# Fitting a minibinder to a PadR family regulator

How do you grip a surface where tyrosine rings and oily side chains lie right beside charged ones? A binder has to cover the nonpolar patches without stranding polar groups away from water. That is the problem posed by this site, built from helices, strands and loops, on a PadR family transcriptional regulator from Hominifimenecus microfluidus.

All structures and outcomes here come from computed predictions, with no affinity measured.

The target sequence: MANKELFTRSATEMIVLTVLAEQDMYAYQIGQEIKQRSHGLFSLSDGVLYSILYKLAKAGYVTEWTEESNRRIRVYYHLEPSGHEHYRNCLKEFYRAFSCLSEILPPEESMNEP

The starting 80-residue minibinder: GVEPLDPDDPERERRAERLAREEGLTLEEYAVKNDAYVFANENDDYYIVFEGRDGRVYILRASRERLERVLAARRERARQ

Co-folded model of the target and the binder:
């Protein structure tokens, strides 16, 4: 729980953007990709996914389209060109913040000092 | 960050219905007017998500039939 809480919201949004930047996906696919790529550290809940996709859709970064498949309406999500640009900016800011943290936090080697 | 939304709050649906009625719209027409976003989970549970004029975000569970009505209303609005 603690690891999930620390990274869930920001990291989950970036992972969602990452998978959609590769191809259009429906919710099951997004959830499976997040679970697989995070080795189970991040799991997709309906509430979190709805919130992320709605935020991205309201900003115009993601759109949805539908098709019928096996008597069901399947909803696919598509990352628009503006969404790709947003994704790249999010990555830049994340790595900048990560670099800053690496300068503030003690190095891993210091964890072995008395 | 992003807050999880609670799709199972029945008072939320009643509130959305009142907002729609105040504008003379069905709930589906109101959702489309407010640029409703469609979501479907892995079990083919459909959800219609939009922001009402009260500033609240609504998540409404939808049958296949409700979703079809929303999609049809969306197409009609796009023609106008």
């Amino acid at each position: 729980m603690a690891n999930k809480e620390l990274f869930t919201r920001s990291a989950t949004e970036m992972i969602v953007l990452t998978v959609l930047a590769e191809q259009d996906m429906y919710a099951y696919q997004i959830g499976q990709e997040i679970k697989q790529r995070s080795h189970g550290l991040f799991s997709l809940s309906d509430g979190v996914l709805y919130s992320i996709l709605y935020k991205l859709a309201k900003a115009g970064y993601v759109t949805e389209w539908t098709e019928e498949s096996n008597r069901r309406i399947r909803v696919y999500y598509h990352l628009e060109p503006s969404g790709h640009e947003h994704y790249r900016n999010c990555l830049k800011e994340f790595y900048r913040a990560f670099s800053c943290l690496s300068e503030i936090l003690p190095p891993e080697e210091s964890m072995n000092e008395p | 960050g992003v807050e999880p939304l609670d799709p199972d709050d029945p008072e939320r649906e009643r509130r959305a219905e009142r907002l729609a009625r105040e504008e003379g719209l069905t709930l589906e027409e109101y959702a489309v007017k407010n640029d409703a976003y469609v979501f479907a989970n892995e079990n083919d549970d459909y959800y219609i998500v939009f922001e009402g004029r009260d500033g609240r975000v609504y998540i409404l569970r939808a049958s296949r039939e409700r979703l079809e009505r929303v999609l049809a209303a969306r197409r009609e609005r796009a023609r106008q």

Each step makes a mutation in the baseline, meaning the best design so far, and compares the two.

## 1. Phe50Ile

Phe50Ile makes no real difference to predicted binding. The phenylalanine, on the binder's second strand, only grazes target Tyr54, and isoleucine has no lasting contact, so little seems to be lost. The starting design remains the baseline.

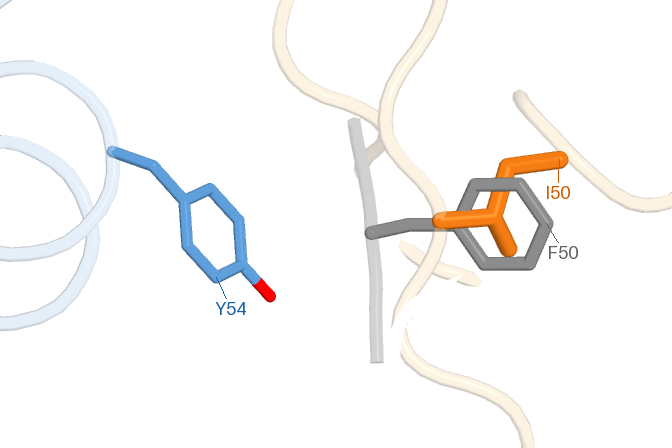
Phe50Ile near target Tyr54, with the old side chain gray, the new one orange and the target blue. Each close-up shows one of several predicted models, with close polar atoms joined by dashes; the text follows the consensus of the predictions, so the two can differ.

## 2. Pro4Glu

Given Pro4Glu, the variant is expected to roughly equal the baseline. In the binder's N-terminal loop, proline brushes target Ser51, while glutamate rests against target Gly47 and Val48. Binder Leu5 gains a backbone hydrogen bond with Gly47, but binder Tyr37 stops packing against target Tyr77. These changes may cancel, and the mutation is dropped.

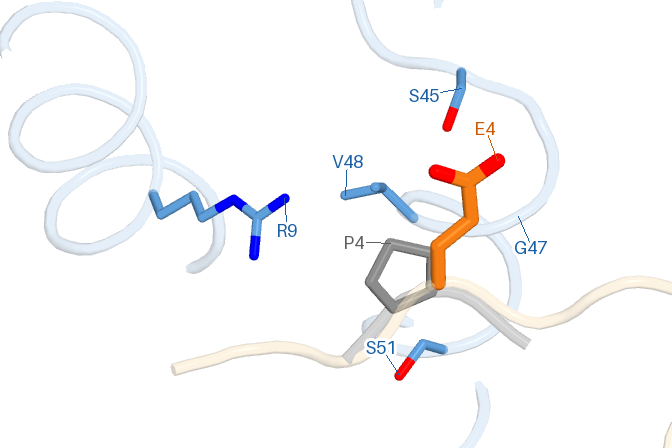
Pro4Glu with target Arg9, Ser45, Gly47, Val48 and Ser51.

## 3. Leu67Arg

Leu67Arg comes with a large predicted loss of affinity. The leucine, on the binder's third helix, lies against target Ile73. With arginine, the binder cannot be placed reliably, perhaps because a charged group suits this nonpolar contact poorly.

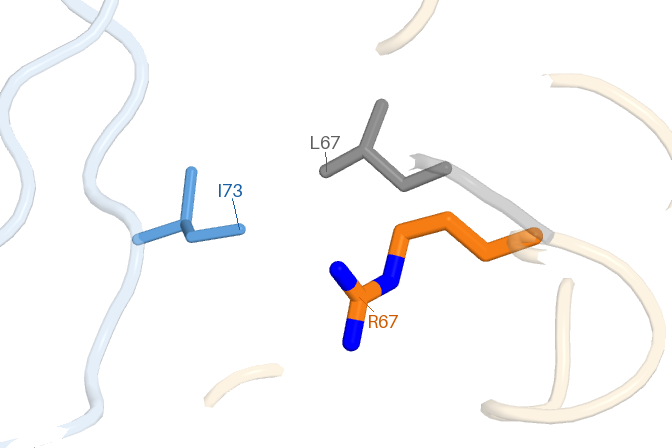
Leu67Arg beside target Ile73.

## 4. Leu67Val

The Leu67Val variant should, by prediction, bind about as well as the baseline. Valine keeps the contact with target Ile73, suggesting that a smaller hydrocarbon is enough.

The binder also shifts, gaining hydrogen bonds to target Tyr54 and Tyr28 and a salt bridge to target Lys58. In exchange, its Val38 lets go of target Glu64, and its Ala40 of target Val75. Leucine stays.

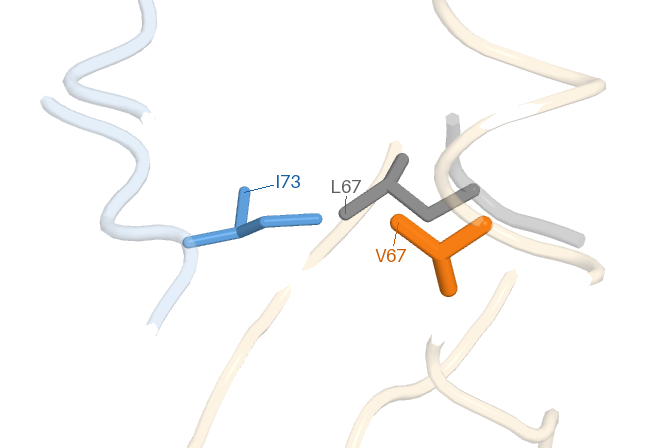
Leu67Val beside target Ile73.

## 5. Glu3Gln

With Glu3Gln, predicted binding is essentially untouched. The glutamate's backbone hydrogen-bonds to target Ser51, while glutamine finds no steady partner. That bond from the binder's N-terminal loop appears dispensable, and the baseline stands.

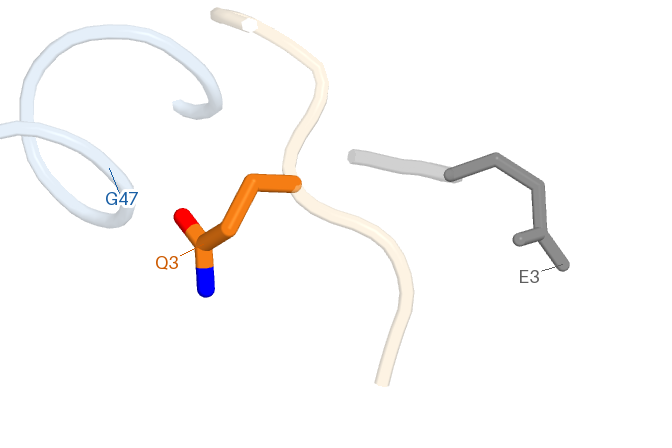
Glu3Gln near target Gly47, with the old binder laid onto the new pose.

## 6. Ile59Val

Ile59Val leaves modelled binding about where it was. Isoleucine, on the binder's third strand, presses against target Tyr50, which the shorter valine hardly reaches. The extra carbon seems to contribute little, though isoleucine is kept.

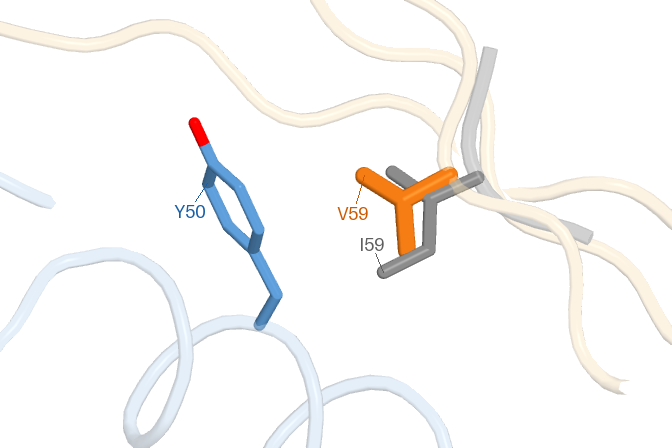
Ile59Val beside target Tyr50.

## 7. Ala40Leu

Given Ala40Leu, the binder is expected to fall far short of the baseline. This alanine on its first strand nestles against target Val75, and its backbone hydrogen-bonds to target Tyr77. Leucine yields no trustworthy pose, plausibly because its bulk keeps the strand from approaching closely.

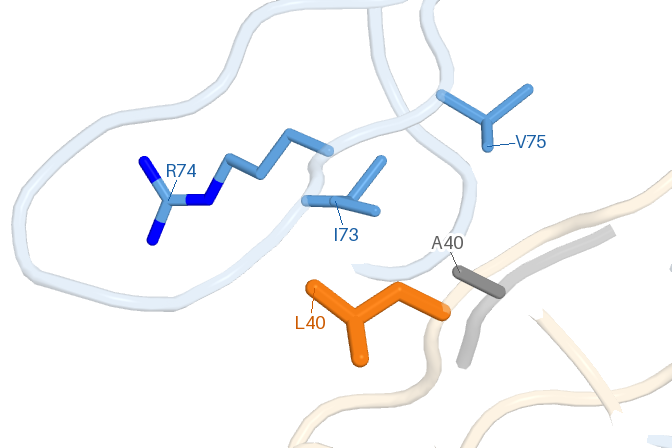
Ala40Leu with target Ile73, Arg74 and Val75.

## 8. Phe50Arg

Phe50Arg brings a large computed drop in affinity, and the binder's placement becomes uncertain. Losing phenylalanine's faint touch on target Tyr54 cannot explain this, since isoleucine loses it harmlessly. The position may instead need a hydrophobic residue to support the binder's own fold.

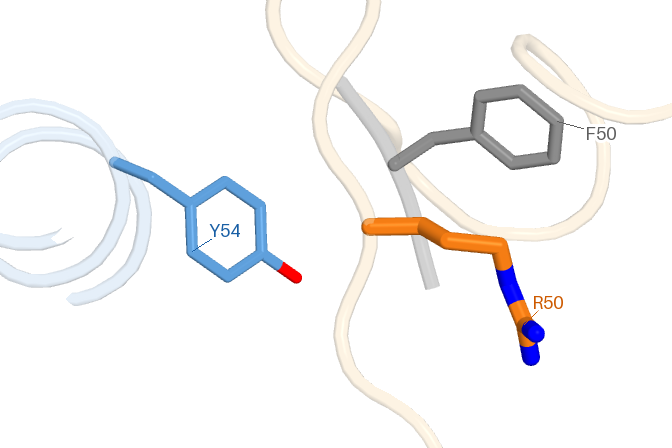
Phe50Arg near target Tyr54.

## 9. Leu5Gln

The Leu5Gln variant is predicted to bind about as tightly as the baseline. Leucine only skims target Gly47 and Ser51, and glutamine makes no persistent contact. Again the binder's N-terminal loop looks peripheral, and nothing is carried forward.

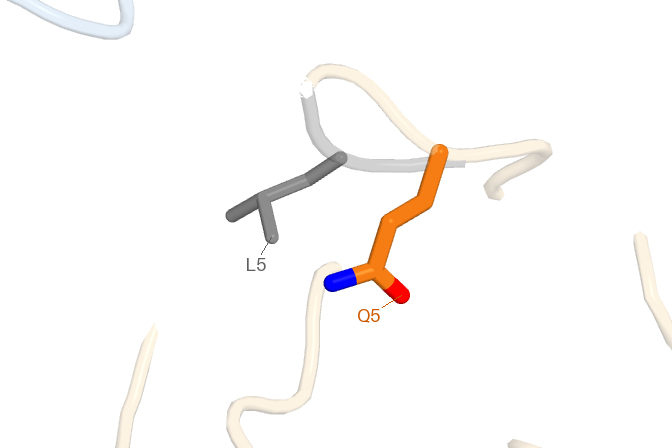
Leu5Gln, with the old binder laid onto the new pose and no target residue close enough to draw.

## 10. Glu51Leu

If Glu51Leu were made, binding would be compromised, according to the prediction. This glutamate on the binder's second strand forms a salt bridge with target Lys58, and its backbone hydrogen-bonds to target Tyr54. Leucine cannot pair with the lysine's charge, which is a likely cause, although there is no dependable pose to check.

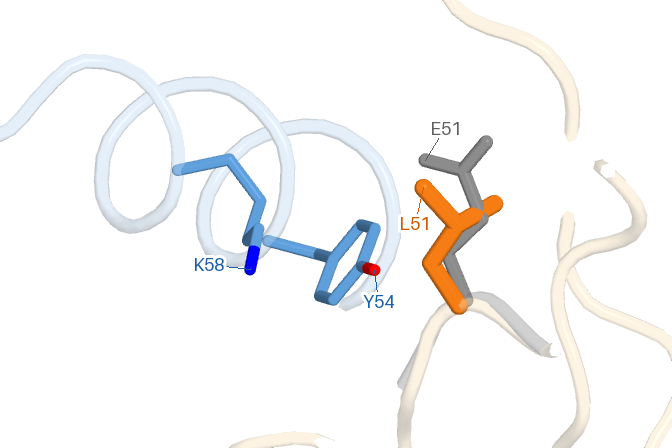
Glu51Leu with target Tyr54 and Lys58.

## 11. Glu3Tyr

Glu3Tyr has no appreciable effect on predicted binding. Like glutamine, tyrosine gives up the backbone hydrogen bond to target Ser51 and settles on nothing else. An aromatic ring apparently adds nothing to this loop, so glutamate remains.

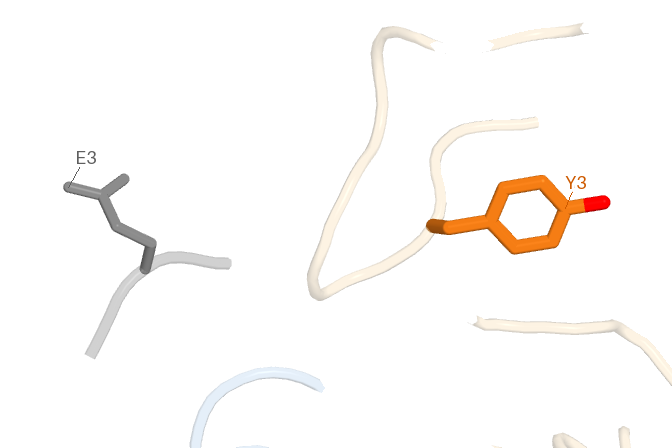
Glu3Tyr, with the old binder laid onto the new pose and no target residue near enough to show.

## 12. Phe50Tyr

Given Phe50Tyr, the variant is expected to match the baseline. Either ring makes only glancing contact with target Tyr54. Tolerance for tyrosine and isoleucine, but not arginine, fits a need for a largely nonpolar side chain. The baseline is still the starting design.

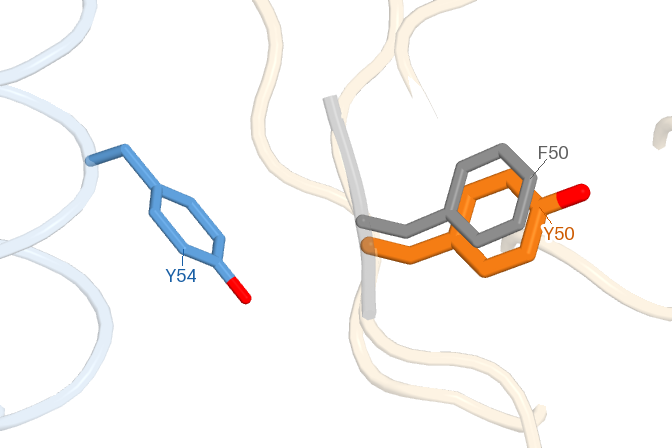
Phe50Tyr near target Tyr54.

## 13. Tyr37Leu

Tyr37Leu registers a predicted gain in affinity and joins the baseline. On the binder's first strand, tyrosine sits against target Leu53, Ala57, Glu64 and Tyr77. Leucine trades Ala57 for target Tyr54 and keeps the rest.

Elsewhere, binder Ala40 loses its packing with target Val75, and binder Asn41 its hydrogen bond to target Asp46. A compact aliphatic side chain may fit among the target's rings well enough to outweigh those losses.

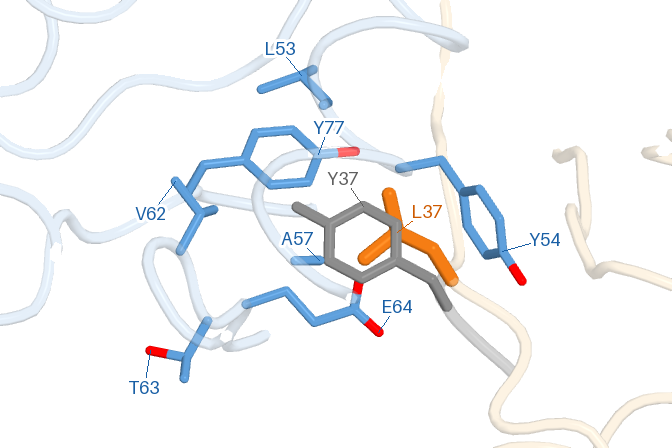
Tyr37Leu among target residues including Leu53, Tyr54, Ala57, Glu64 and Tyr77.

## 14. Phe39Val

The Phe39Val variant is predicted to bind far more tightly than the new baseline, and is carried forward with Leu37. Further along the first strand, phenylalanine contacts target Tyr50, Leu53 and Tyr77, whereas valine keeps only Tyr50.

The new contacts appear elsewhere. The backbone of binder Asn34 hydrogen-bonds to target Tyr54, binder Asp35 forms a salt bridge with target Lys58, and binder Ala40 meets target Ile73. Meanwhile, binder Glu3 loses its bond to target Ser51, and binder Glu42 and Asp44 stop packing against target Tyr28 and Arg72, respectively.

Removing the ring may let the strand seat better, and valine's branched shape generally suits strands. The Asn34 and Asp35 contacts are probably not the whole explanation, since Leu67Val also produces them without a net benefit.

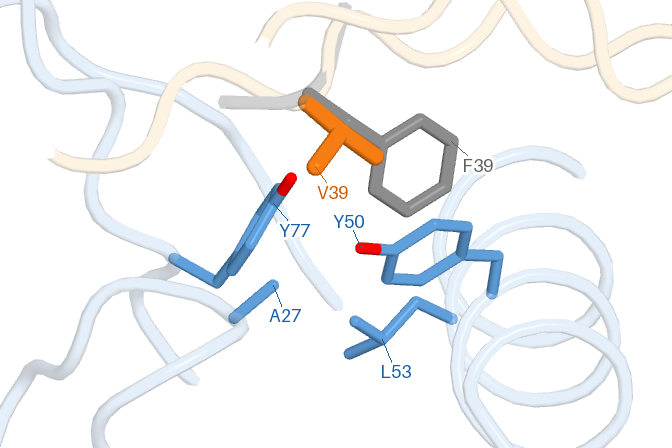
Phe39Val with target Ala27, Tyr50, Leu53 and Tyr77.

## 15. Val39Thr

Making Val39Thr would be expected to weaken binding. Threonine has nearly valine's shape and still touches target Tyr50, but replaces a methyl with a hydroxyl that may be costly to bury. The binder regains packing against target Tyr28 and Arg72, while its Ala40 leaves target Ile73. At target Glu64, binder Val38 swaps a backbone hydrogen bond for packing, and binder Leu37 loses contact. Valine stays.

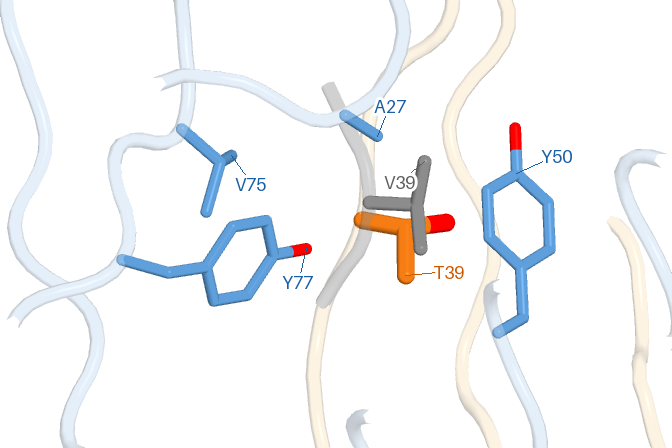
Val39Thr with target Ala27, Tyr50, Val75 and Tyr77.

## 16. Ala36Lys

Ala36Lys makes predicted binding far worse. Alanine, in the loop before the binder's first strand, scarcely touches target Tyr54 and Glu64. Lysine forms a salt bridge with Glu64, and binder Asp44 gains another with target Arg72.

However, binder Asp35 loses its bridge to target Lys58, and binder Leu37 and Ala40 come away from target Glu64 and Ile73. The new charge pairs seem to come at the expense of a better-seated strand.

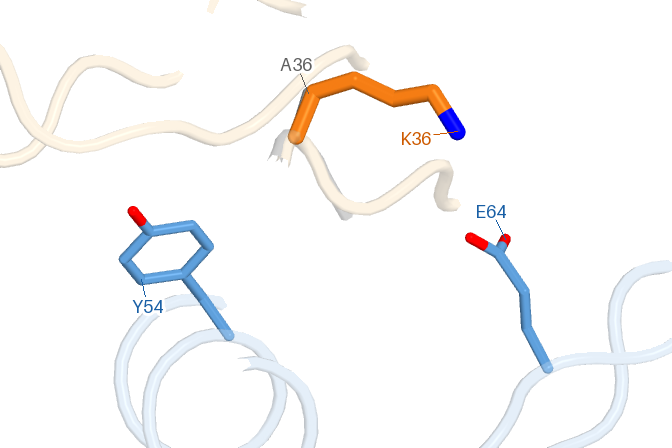
Ala36Lys with target Tyr54 and Glu64.

## 17. Leu37Lys

Given Leu37Lys, the binder is expected to fall well below the baseline, a large loss. Leucine is tucked among target Leu53, Tyr54, Glu64 and Tyr77, while the lysine variant has no convincing placement. Burying a charge here probably costs more than nearby Glu64 can repay.

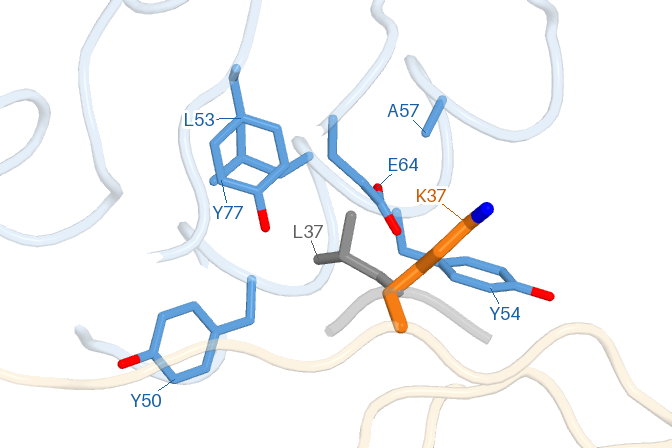
Leu37Lys among target residues including Leu53, Tyr54, Glu64 and Tyr77.

## 18. Leu37Ile

Leu37Ile looks neutral for predicted affinity. Isoleucine keeps leucine's contacts with target Leu53, Tyr54 and Glu64, though not Tyr77. Size and aliphatic character seem to matter more than exact branching, and leucine is retained.

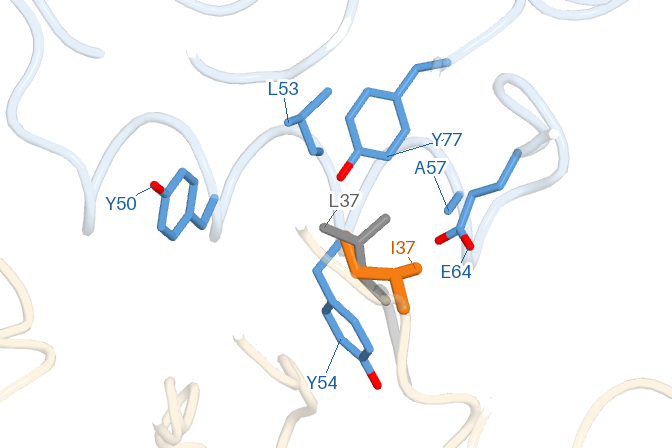
Leu37Ile among target residues including Leu53, Tyr54, Glu64 and Tyr77.

## What this target wants from a binder

The best design is Tyr37Leu + Phe39Val, which has a confidently modelled interface and is predicted to bind far better than the start.

Its sequence: GVEPLDPDDPERERRAERLAREEGLTLEEYAVKNDALVVANENDDYYIVFEGRDGRVYILRASRERLERVLAARRERARQ

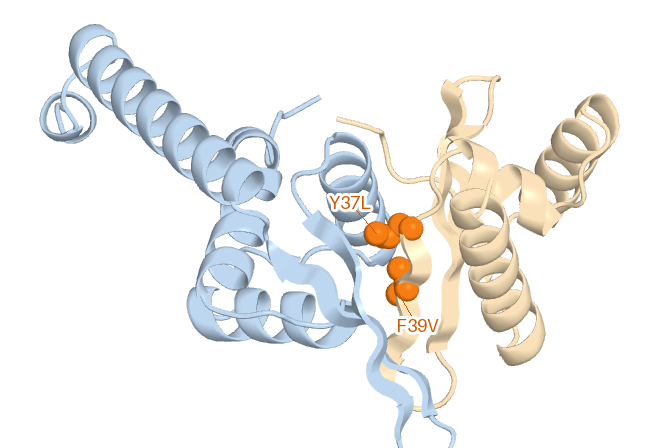
The final complex, with the target pale blue, the binder pale orange and the side chains that differ from the start as orange spheres.

The predictions favor a first strand that lies close to the target and carries compact, nonpolar side chains. That means leucine or isoleucine at binder position 37, against target Leu53 and Tyr54, valine at 39, against target Tyr50, and alanine at 40, beside target Ile73 and Val75. The backbones of binder Val38 and Ala40 add hydrogen bonds.

Around this strand, they favor an aliphatic residue at binder position 67 for target Ile73, a largely nonpolar one at 50, and glutamate over leucine at 51. In the final model, binder Asp35, Glu42 and Arg74 form salt bridges with target Lys58, Arg74 and Glu64, respectively, though no step tests these directly. The binder's N-terminal loop tolerates every mutation tried there.

The predictions argue against the original aromatic rings at binder positions 37 and 39, a hydroxyl at 39, extra bulk at 40, and positive charge at 36, 37, 50 or 67, even where it offers a new salt bridge.